Binder design against the PhnG subunit

The target is alpha-D-ribose 1-methylphosphonate 5-triphosphate synthase subunit PhnG.

Target sequence: MTSGEVHEQERRKAAMAVLAHASGEDIVRLMATSGLPLDAEMLRGPECGLVTVRGRIGGGGAPFNVGEASVTRATARVASGVVGHAYALGRDKEKARLAAIADALWQEPEHQETLEAKVLAPLRQGLDQARDVKRAETAATKVDFFTMVRGED

Starting minibinder sequence: DEEDEDFDEMLKAVEEFLNEDIKELNGEFSRQDLFDAARSFVFWYLVGIGMDDDDAWDEGIDFAKKYVENQ

Folding the sequences together gives this model.
């Protein structure tokens, strides 16, 4: 893999992470006001399904949760023929649909910059602000969580 | 390795979900398209259940390589 391909994969990872973490409400709002072409052929979904969850990572202990997780999948093909995917936990069909379209648009040079400026950057800014608050809360929660888990010894 | 057994079982469940998804898109997808779909599914799923973004991306890539090789 060349240096240009590594850089592009890091950028795609960052874009996909923003879409995965962002709320459906924010994605809908920002995509709708972006001016980007949102017409797409939905090759798949948006459709809710269930993924069977079996146990914890790390084979030494009892499963923490055993059950099923809802995943909403969507696959979109935009006018250029480029395909995008989204697989959002939960049942938010509009999030999955628009995230799949955004993933396709991100791959198009003529739309990538607008998507970054009008959609991803505002989403990232909101996530960074929430992350700062969550980091403080998570640090406290991590201590409590680890204490509860180890207290079962 | 028994420590990875629970994680491998989870990925098998994800694989079963993905196989149904890919089967319905059959006939249109190259091996690169299959790789992209599999990597994206695993990344979204692992991020969604709380895995670090960098770790989830690496797991998605590793999964997608194996998935495509087995198709």
């Amino acid at each position: 893999m060349t240096s240009g391909e590594v850089h592009e994969q890091e950028r795609r990872k960052a874009a996909m992470a923003v879409l995965a973490h962002a709320s459906g409400e924010d994605i809908v709002r920002l995509m709708a006001t972006s001016g980007l072409p949102l017409d797409a052929e939905m090759l798949r979904g948006p459709e809710c399904g269930l993924v069977t969850v079996r146990g914890r990572i790390g084979g030494g202990g009892a499963p923490f949760n055993v059950g099923e997780a809802s995943v909403t999948r969507a696959t979109a093909r935009v006018a250029s023929g480029v395909v995008g995917h989204a697989y959002a936990l939960g049942r938010d069909k509009e999030k999955a649909r628009l995230a799949a379209i955004a993933d396709a648009l991100w791959q198009e040079p003529e739309h990538q910059e607008t998507l970054e400026a009008k959609v991803l950057a505002p989403l990232r800014q909101g996530l960074d602000q929430a992350r700062d608050v969550k980091r403080a809360e998570t640090a406290a929660t991590k201590v409590d969580f680890f204490t509860m888990v180890r207290g079962e010894d | 390795d028994e420590e990875d057994e629970d994680f491998d079982e989870m990925l098998k469940a994800v694989e079963e979900f993905l196989n149904e998804d890919i089967k319905e898109l059959n006939g249109e997808f190259s091996r690169q398209d299959l790789f992209d779909a599999a990597r994206s599914f695993v990344f979204w799923y692992l991020v969604g259940i709380g895995m670090d973004d960098d770790d989830a991306w690496d797991e998605g890539i590793d999964f997608a390589k194996k998935y495509v090789e087995n198709q």

Nothing here has been measured in an assay, and all structures and effects on binding are a model's predictions.

Round 1 makes A37L+Y45K in the binder's second helix. Ala37 rests against the target's His85, and Tyr45 covers its Val51, Val71 and Leu89. The resulting binder is predicted to grip the target far less firmly than the parent, here the starting design, which is kept. Leu37 also reaches the target's Tyr87, but Lys45 only grazes the strands and the binder sits differently. A charge probably suits this hydrophobic patch poorly, though the larger leucine may share the blame.

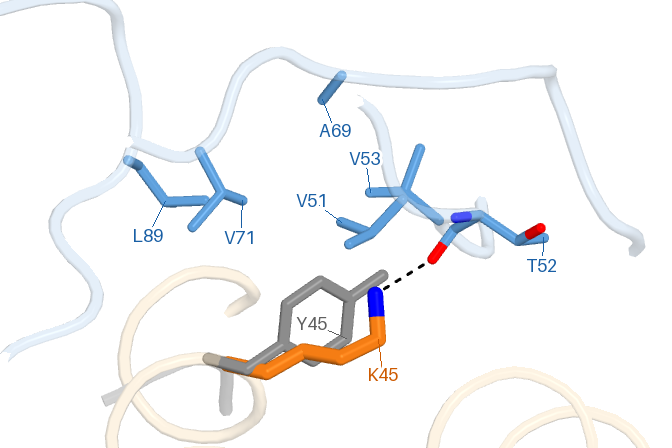
Y45K near the target's Val51, Val71 and Leu89, with the old side chain gray, the new one orange and target residues blue. These views use one predicted model apiece and draw its polar contacts as dashes; some don't hold up in repeat predictions, and the text doesn't count them.

Round 2 tries D54E+W57Y in the third helix, where Asp54 forms a salt bridge with the target's Lys13 and Trp57 lies across its Lys13 and Met16. The pair hurts computed binding and is dropped. Glu54 keeps the bridge but approaches the target's negative Glu10. Tyr57 loses the target's Met16, as do the binder's Ser40 and Trp44. Charge repulsion and poorer burial of the methionine are both plausible causes.

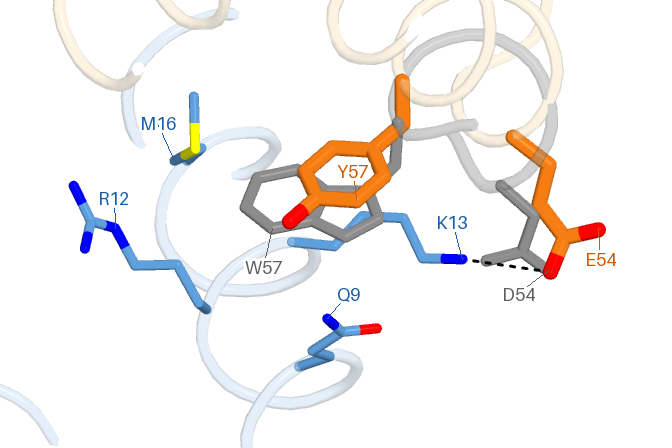
D54E+W57Y beside the target's Arg12, Lys13 and Met16.

Round 3 puts E28Q+F29V into the loop after the first helix. Glu28 pairs with the target's Arg77, and Phe29 leans on its His85. Upon these substitutions, the modelled complex forms about as readily, so the parent stays. Gln28 holds Arg77 through a backbone hydrogen bond, and Val29 finds the target's Val83. The loop seems able to trade one set of contacts for another.

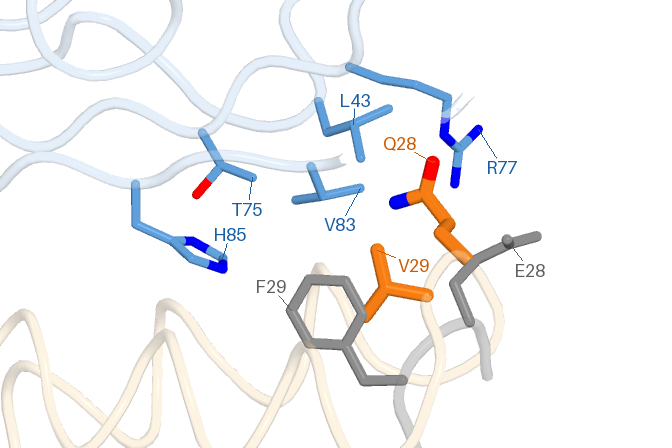
E28Q+F29V near the target's Arg77, Val83 and His85.

Round 4 combines A13P+F43Y. Ala13, in the first helix, skims the target's Val51 and Thr52, while Phe43, in the second, lies against its Lys13, Met16 and Ala17. The predicted effect on binding is neutral, and neither is retained. Pro13 meets the target's Thr52 and Arg54, and Tyr43 keeps Met16 and Ala17. Preserving an aromatic ring may be enough at position 43, and the new proline contacts could offset the usual cost of proline in a helix.

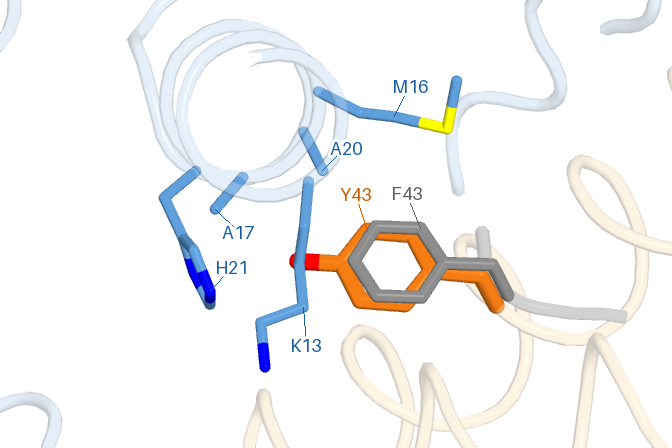
F43Y beside the target's Lys13, Met16 and Ala17.

Round 5 tests Y45V+E59S. Tyr45 covers the target's Val51, Val71 and Leu89, and Glu59, in the third helix, has no lasting contact with the target. This yields a binder predicted to grip more firmly, and it becomes the parent. Val45 only brushes the patch, and Ser59 remains out of contact. The binder resettles, bringing its Asp6, Met10 and Ala13 against the target's Val66, Thr52 and Val51, respectively. A smaller side chain that stays nonpolar, unlike the earlier lysine, may let the first helix move closer, although the serine's part is not separated.

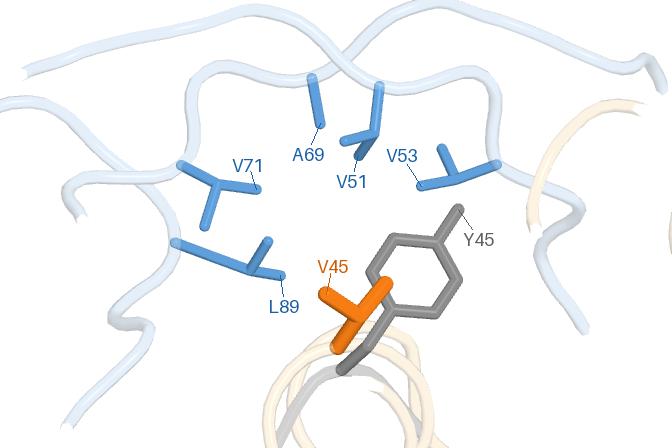
Y45V among the target's Val51, Val53, Val71 and Leu89.

Round 6 introduces F29H+D36H. In the new parent, Phe29 touches the target's His85, and Asp36, in the second helix, forms a salt bridge with its Arg12. Evaluation predicts that the pair hurts binding, and it is set aside. Neither histidine engages the target consistently, and the binder moves, giving up the first-helix contacts just gained. Since valine was tolerated at position 29, the loss of a hydrophobic side chain there is a reasonable suspect, alongside the broken bridge.

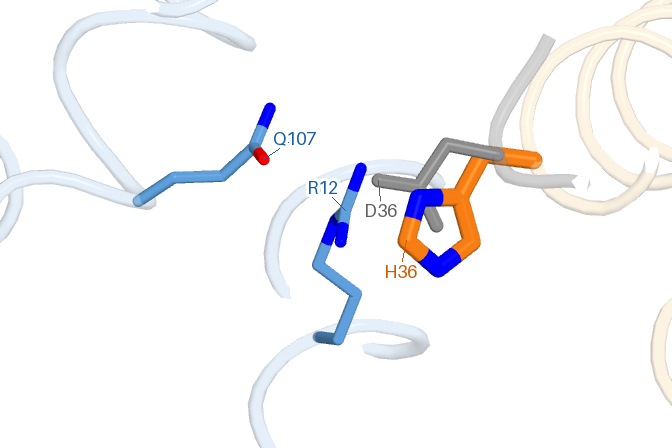
D36H near the target's Arg12 and Gln107.

Round 7 makes E20D+I49A. Glu20, in the first helix, pairs with the target's Arg73, and Ile49, in the second, sits against its Val53 and Arg54. With these changes the complex is expected to form less readily, so the parent stands. Asp20 switches to the target's Arg44, Ala49 meets its Phe145, and the contacts gained in round 5 again disappear. The shorter side chains may fail to reach the partners that keep the binder in place.

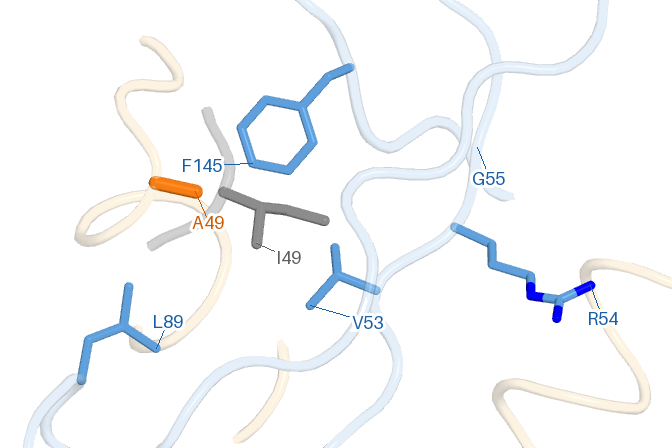
I49A near the target's Val53, Arg54 and Phe145.

Round 8 tries D36S+F43L, replacing the aspartate paired with the target's Arg12 and the ring that spans its Lys13, Met16 and Ala17. The computed effect on binding is strongly negative, and both are discarded. Ser36 hardly reaches Arg12, Leu43 retains only Met16, and the first helix loses the same contacts again. Given the tolerance of tyrosine at position 43, a broad ring probably covers this target helix better than leucine does, but the lost charge may also matter.

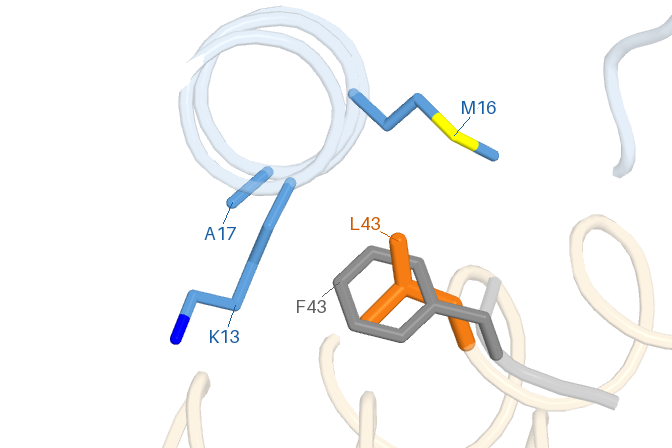
F43L against the target's Lys13, Met16 and Ala17.

Round 9 places D6A+L25F at opposite ends of the first helix. Asp6 bridges to the target's Arg54 and touches its Val66, while Leu25 contacts its Leu43. The resulting binder is predicted to hold the target more firmly and becomes the parent, with Y45V+E59S carried along. Ala6 lies against Arg54, and Phe25 spreads over the target's Leu43, Arg44 and Thr75. The ring likely buries more of the strand surface, and alanine favors a helix, so either could contribute.

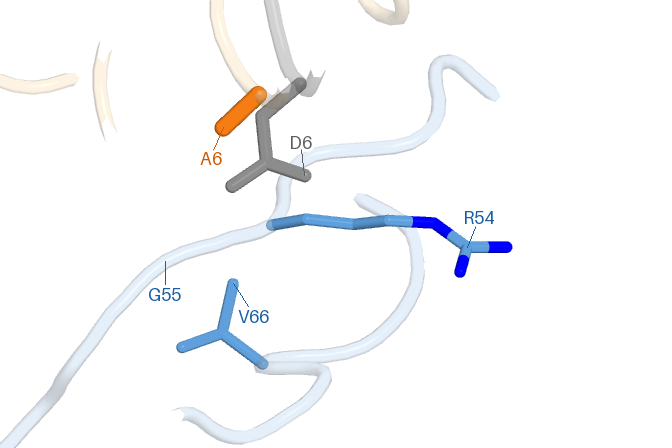
D6A near the target's Arg54, Gly55 and Val66.

Round 10 tests E9A+D33E. Glu9, in the first helix, forms a salt bridge with the target's Arg54, and Asp33, in the second, just reaches its His85. In the prediction, the pair neither helps nor hurts binding, and the parent is unchanged. Ala9 settles against the target's Thr52, while Glu33 makes no persistent contact. The Arg54 bridge appears dispensable, perhaps because a small nonpolar contact replaces it.

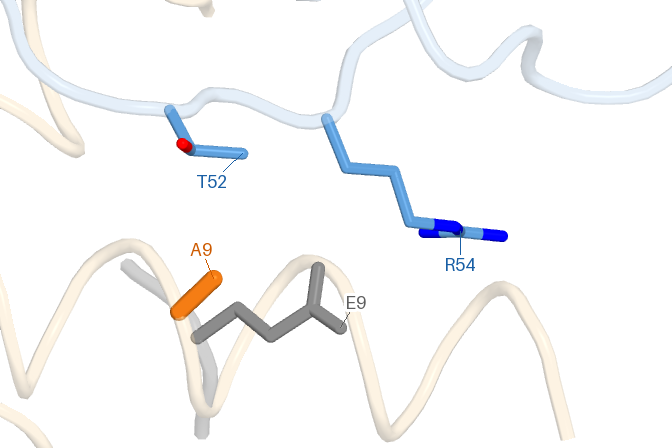
E9A beside the target's Thr52 and Arg54.

Round 11 alters neighbors in the second helix with D36N+A37D. In this parent Asp36 has no regular partner on the target, and Ala37 rests on the target's His85. Upon these substitutions, the modelled complex forms far less readily, and they are dropped. Asn36 makes only glancing contacts. Asp37 hydrogen-bonds to the target's His85 and Tyr87, yet the binder's Glu20 loses its bridge to the target's Arg73. The new bonds may not repay the cost of taking a carboxylate out of water.

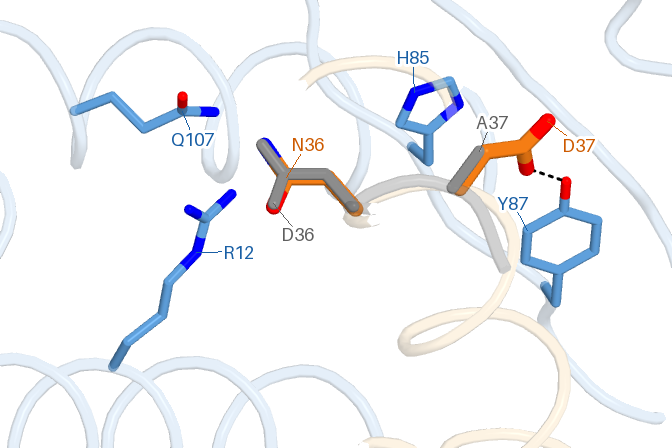
D36N+A37D near the target's Arg12, His85 and Tyr87.

Round 12 combines L18N+I49L. Leu18, in the first helix, lightly touches the target's Tyr87, and Ile49 now only skims its Leu89. The predicted effect on binding is sharply negative, so the parent remains. Asn18 hydrogen-bonds to Tyr87 and Leu49 meets the target's Val66 and Leu89, but the binder's Ala6, Ala13 and Phe17 each lose contact with part of the target. Asparagine is a poor helix former and may disturb the binder's hydrophobic packing, while position 49 may depend on isoleucine's shape.

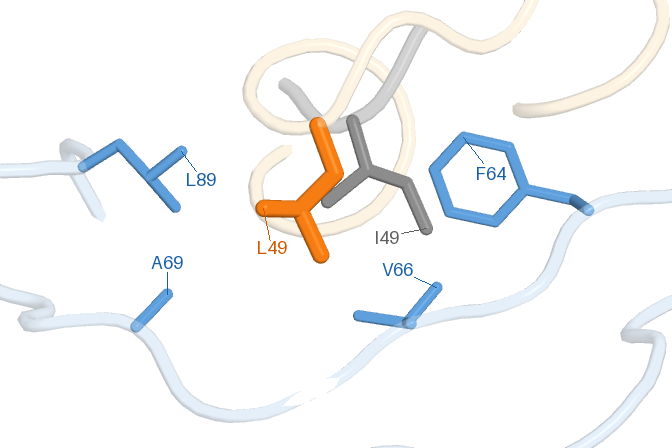
I49L near the target's Val66, Ala69 and Leu89.

Round 13 makes E28Q+A37D, at the glutamate paired with the target's Arg77 and the alanine against its His85. This gives a binder expected to grip far less firmly, and it is not kept. Gln28 disengages, Asp37 again bonds to the target's His85 and Tyr87, and the binder's Phe41 and Val45 lose the target's Val71 and Leu89, respectively. E28Q was tolerated in round 3, albeit with another partner and parent, so the aspartate shared with round 11 is the likelier cause.

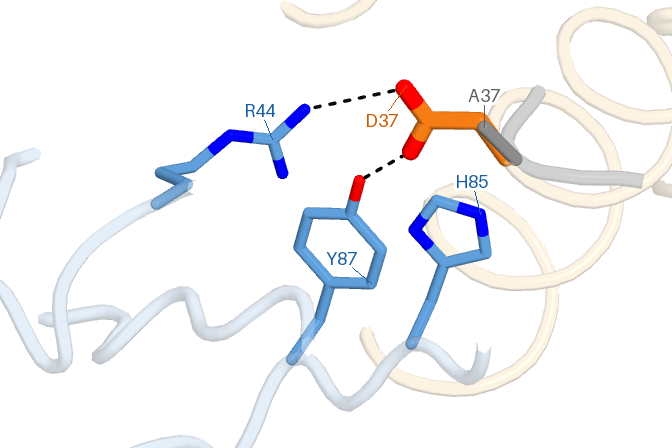
A37D beside the target's His85 and Tyr87.

Round 14 tries F17Y+G48L. Phe17, in the first helix, lies over the target's Gly49, Leu50, Val51 and Arg73, and Gly48, in the second, is only just in reach of its Leu89. The pair hurts modelled binding and is left behind. Tyr17 gives up Val51 and hydrogen-bonds to the Leu50 backbone. Leu48 presses into the target's Ala20, Tyr87, Ala88 and Leu89, while the binder's Ser40 loses the target's Met16 and Tyr87. The added bulk may prop the surfaces apart.

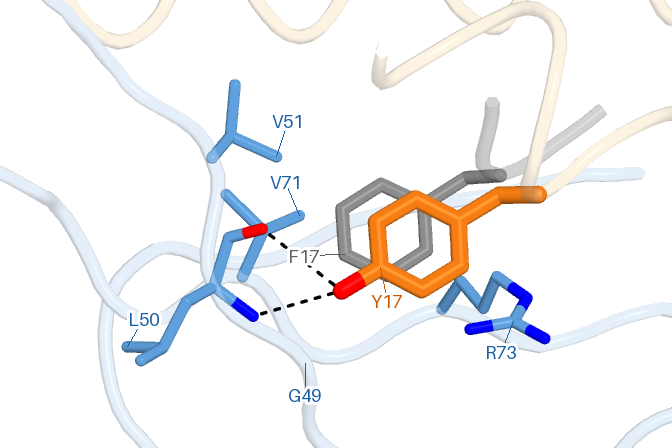
F17Y near the target's Gly49, Leu50, Val51 and Arg73.

Round 15 introduces E9Q+E20P. Glu9 pairs with the target's Arg54, and Glu20 pairs with its Arg73 while lying close to its Glu47. With both changed, the complex is predicted to form much less readily, and the parent holds. Gln9 stays against Arg54, Pro20 makes a backbone hydrogen bond to the target's Arg44, and contacts are lost at both ends of the first helix. Because alanine was tolerated at position 9, the proline is the stronger suspect, removing a salt bridge and probably distorting the helix.

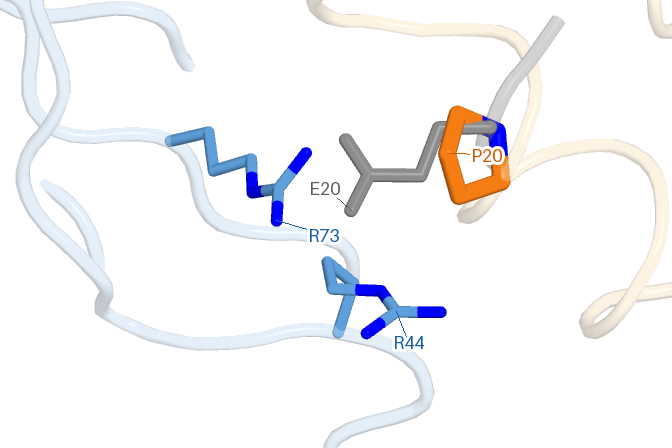
E20P near the target's Arg44 and Arg73.

Round 16 tests E2L+D36Y. Neither Glu2, near the binder's N-terminus, nor Asp36 keeps up any contact with the target. The computed effect on binding is neutral, and the pair is not adopted. Leu2 stays clear of the target, and Tyr36 only grazes its Arg12. Both positions seem peripheral in this parent, which further points to position 37 in round 11.

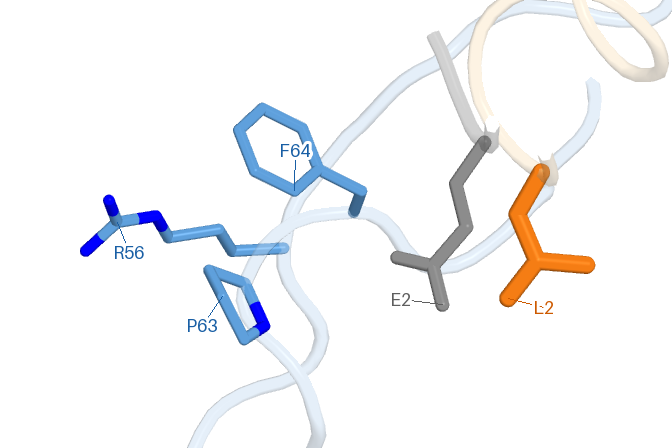
E2L with the target's Arg56, Pro63 and Phe64.

The best design is the parent from round 9, carrying D6A+L25F+Y45V+E59S. It is predicted to bind far better than the starting design, with a confidently modelled interface.

Final sequence: DEEDEAFDEMLKAVEEFLNEDIKEFNGEFSRQDLFDAARSFVFWVLVGIGMDDDDAWDSGIDFAKKYVENQ

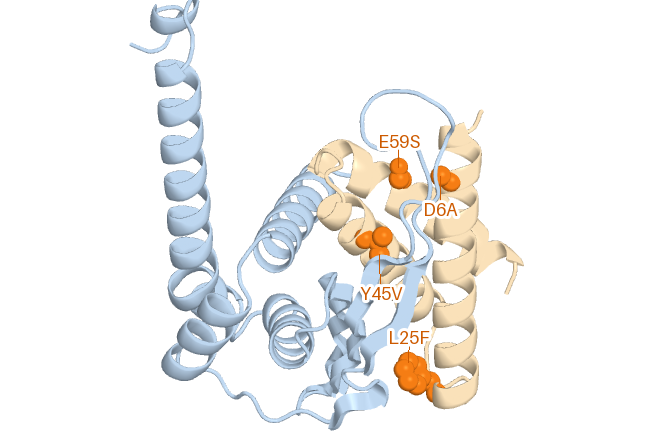
The final complex, with the target pale blue, the binder pale orange and the side chains of D6A+L25F+Y45V+E59S as orange spheres.

The predictions favor a binder that covers the target's strands and adjoining helix with well-fitted hydrophobic side chains. Binder Trp44, never varied, sits centrally among the target's Met16, Leu19, Ala20 and residues 86 to 88, with binder Phe41 nearby on the target's Val71 and Tyr87. The favored pattern has aromatic rings at binder positions 43 and 57 over the target's Met16, phenylalanine at 17 over its Val51, and phenylalanine at 25 over its Leu43 and Arg44. Elsewhere in the binder, it has alanine at 37, glycine at 48, a small nonpolar residue at 45, isoleucine at 49 and hydrophobic residues at 18 and 29.

At the rim, the favored design sets binder Glu20, Asp21 and Glu24 against the target's Arg44 and Arg73, and binder Asp54 against its Lys13. The bridges from binder positions 9 and 28 look more negotiable. The predictions argue against charge at binder positions 37 and 45, added bulk at 37 or 48, proline at 20, and polar replacements for hydrophobic residues even when they add a hydrogen bond. Every substitution was made in a pair, so these preferences for single positions remain inferences.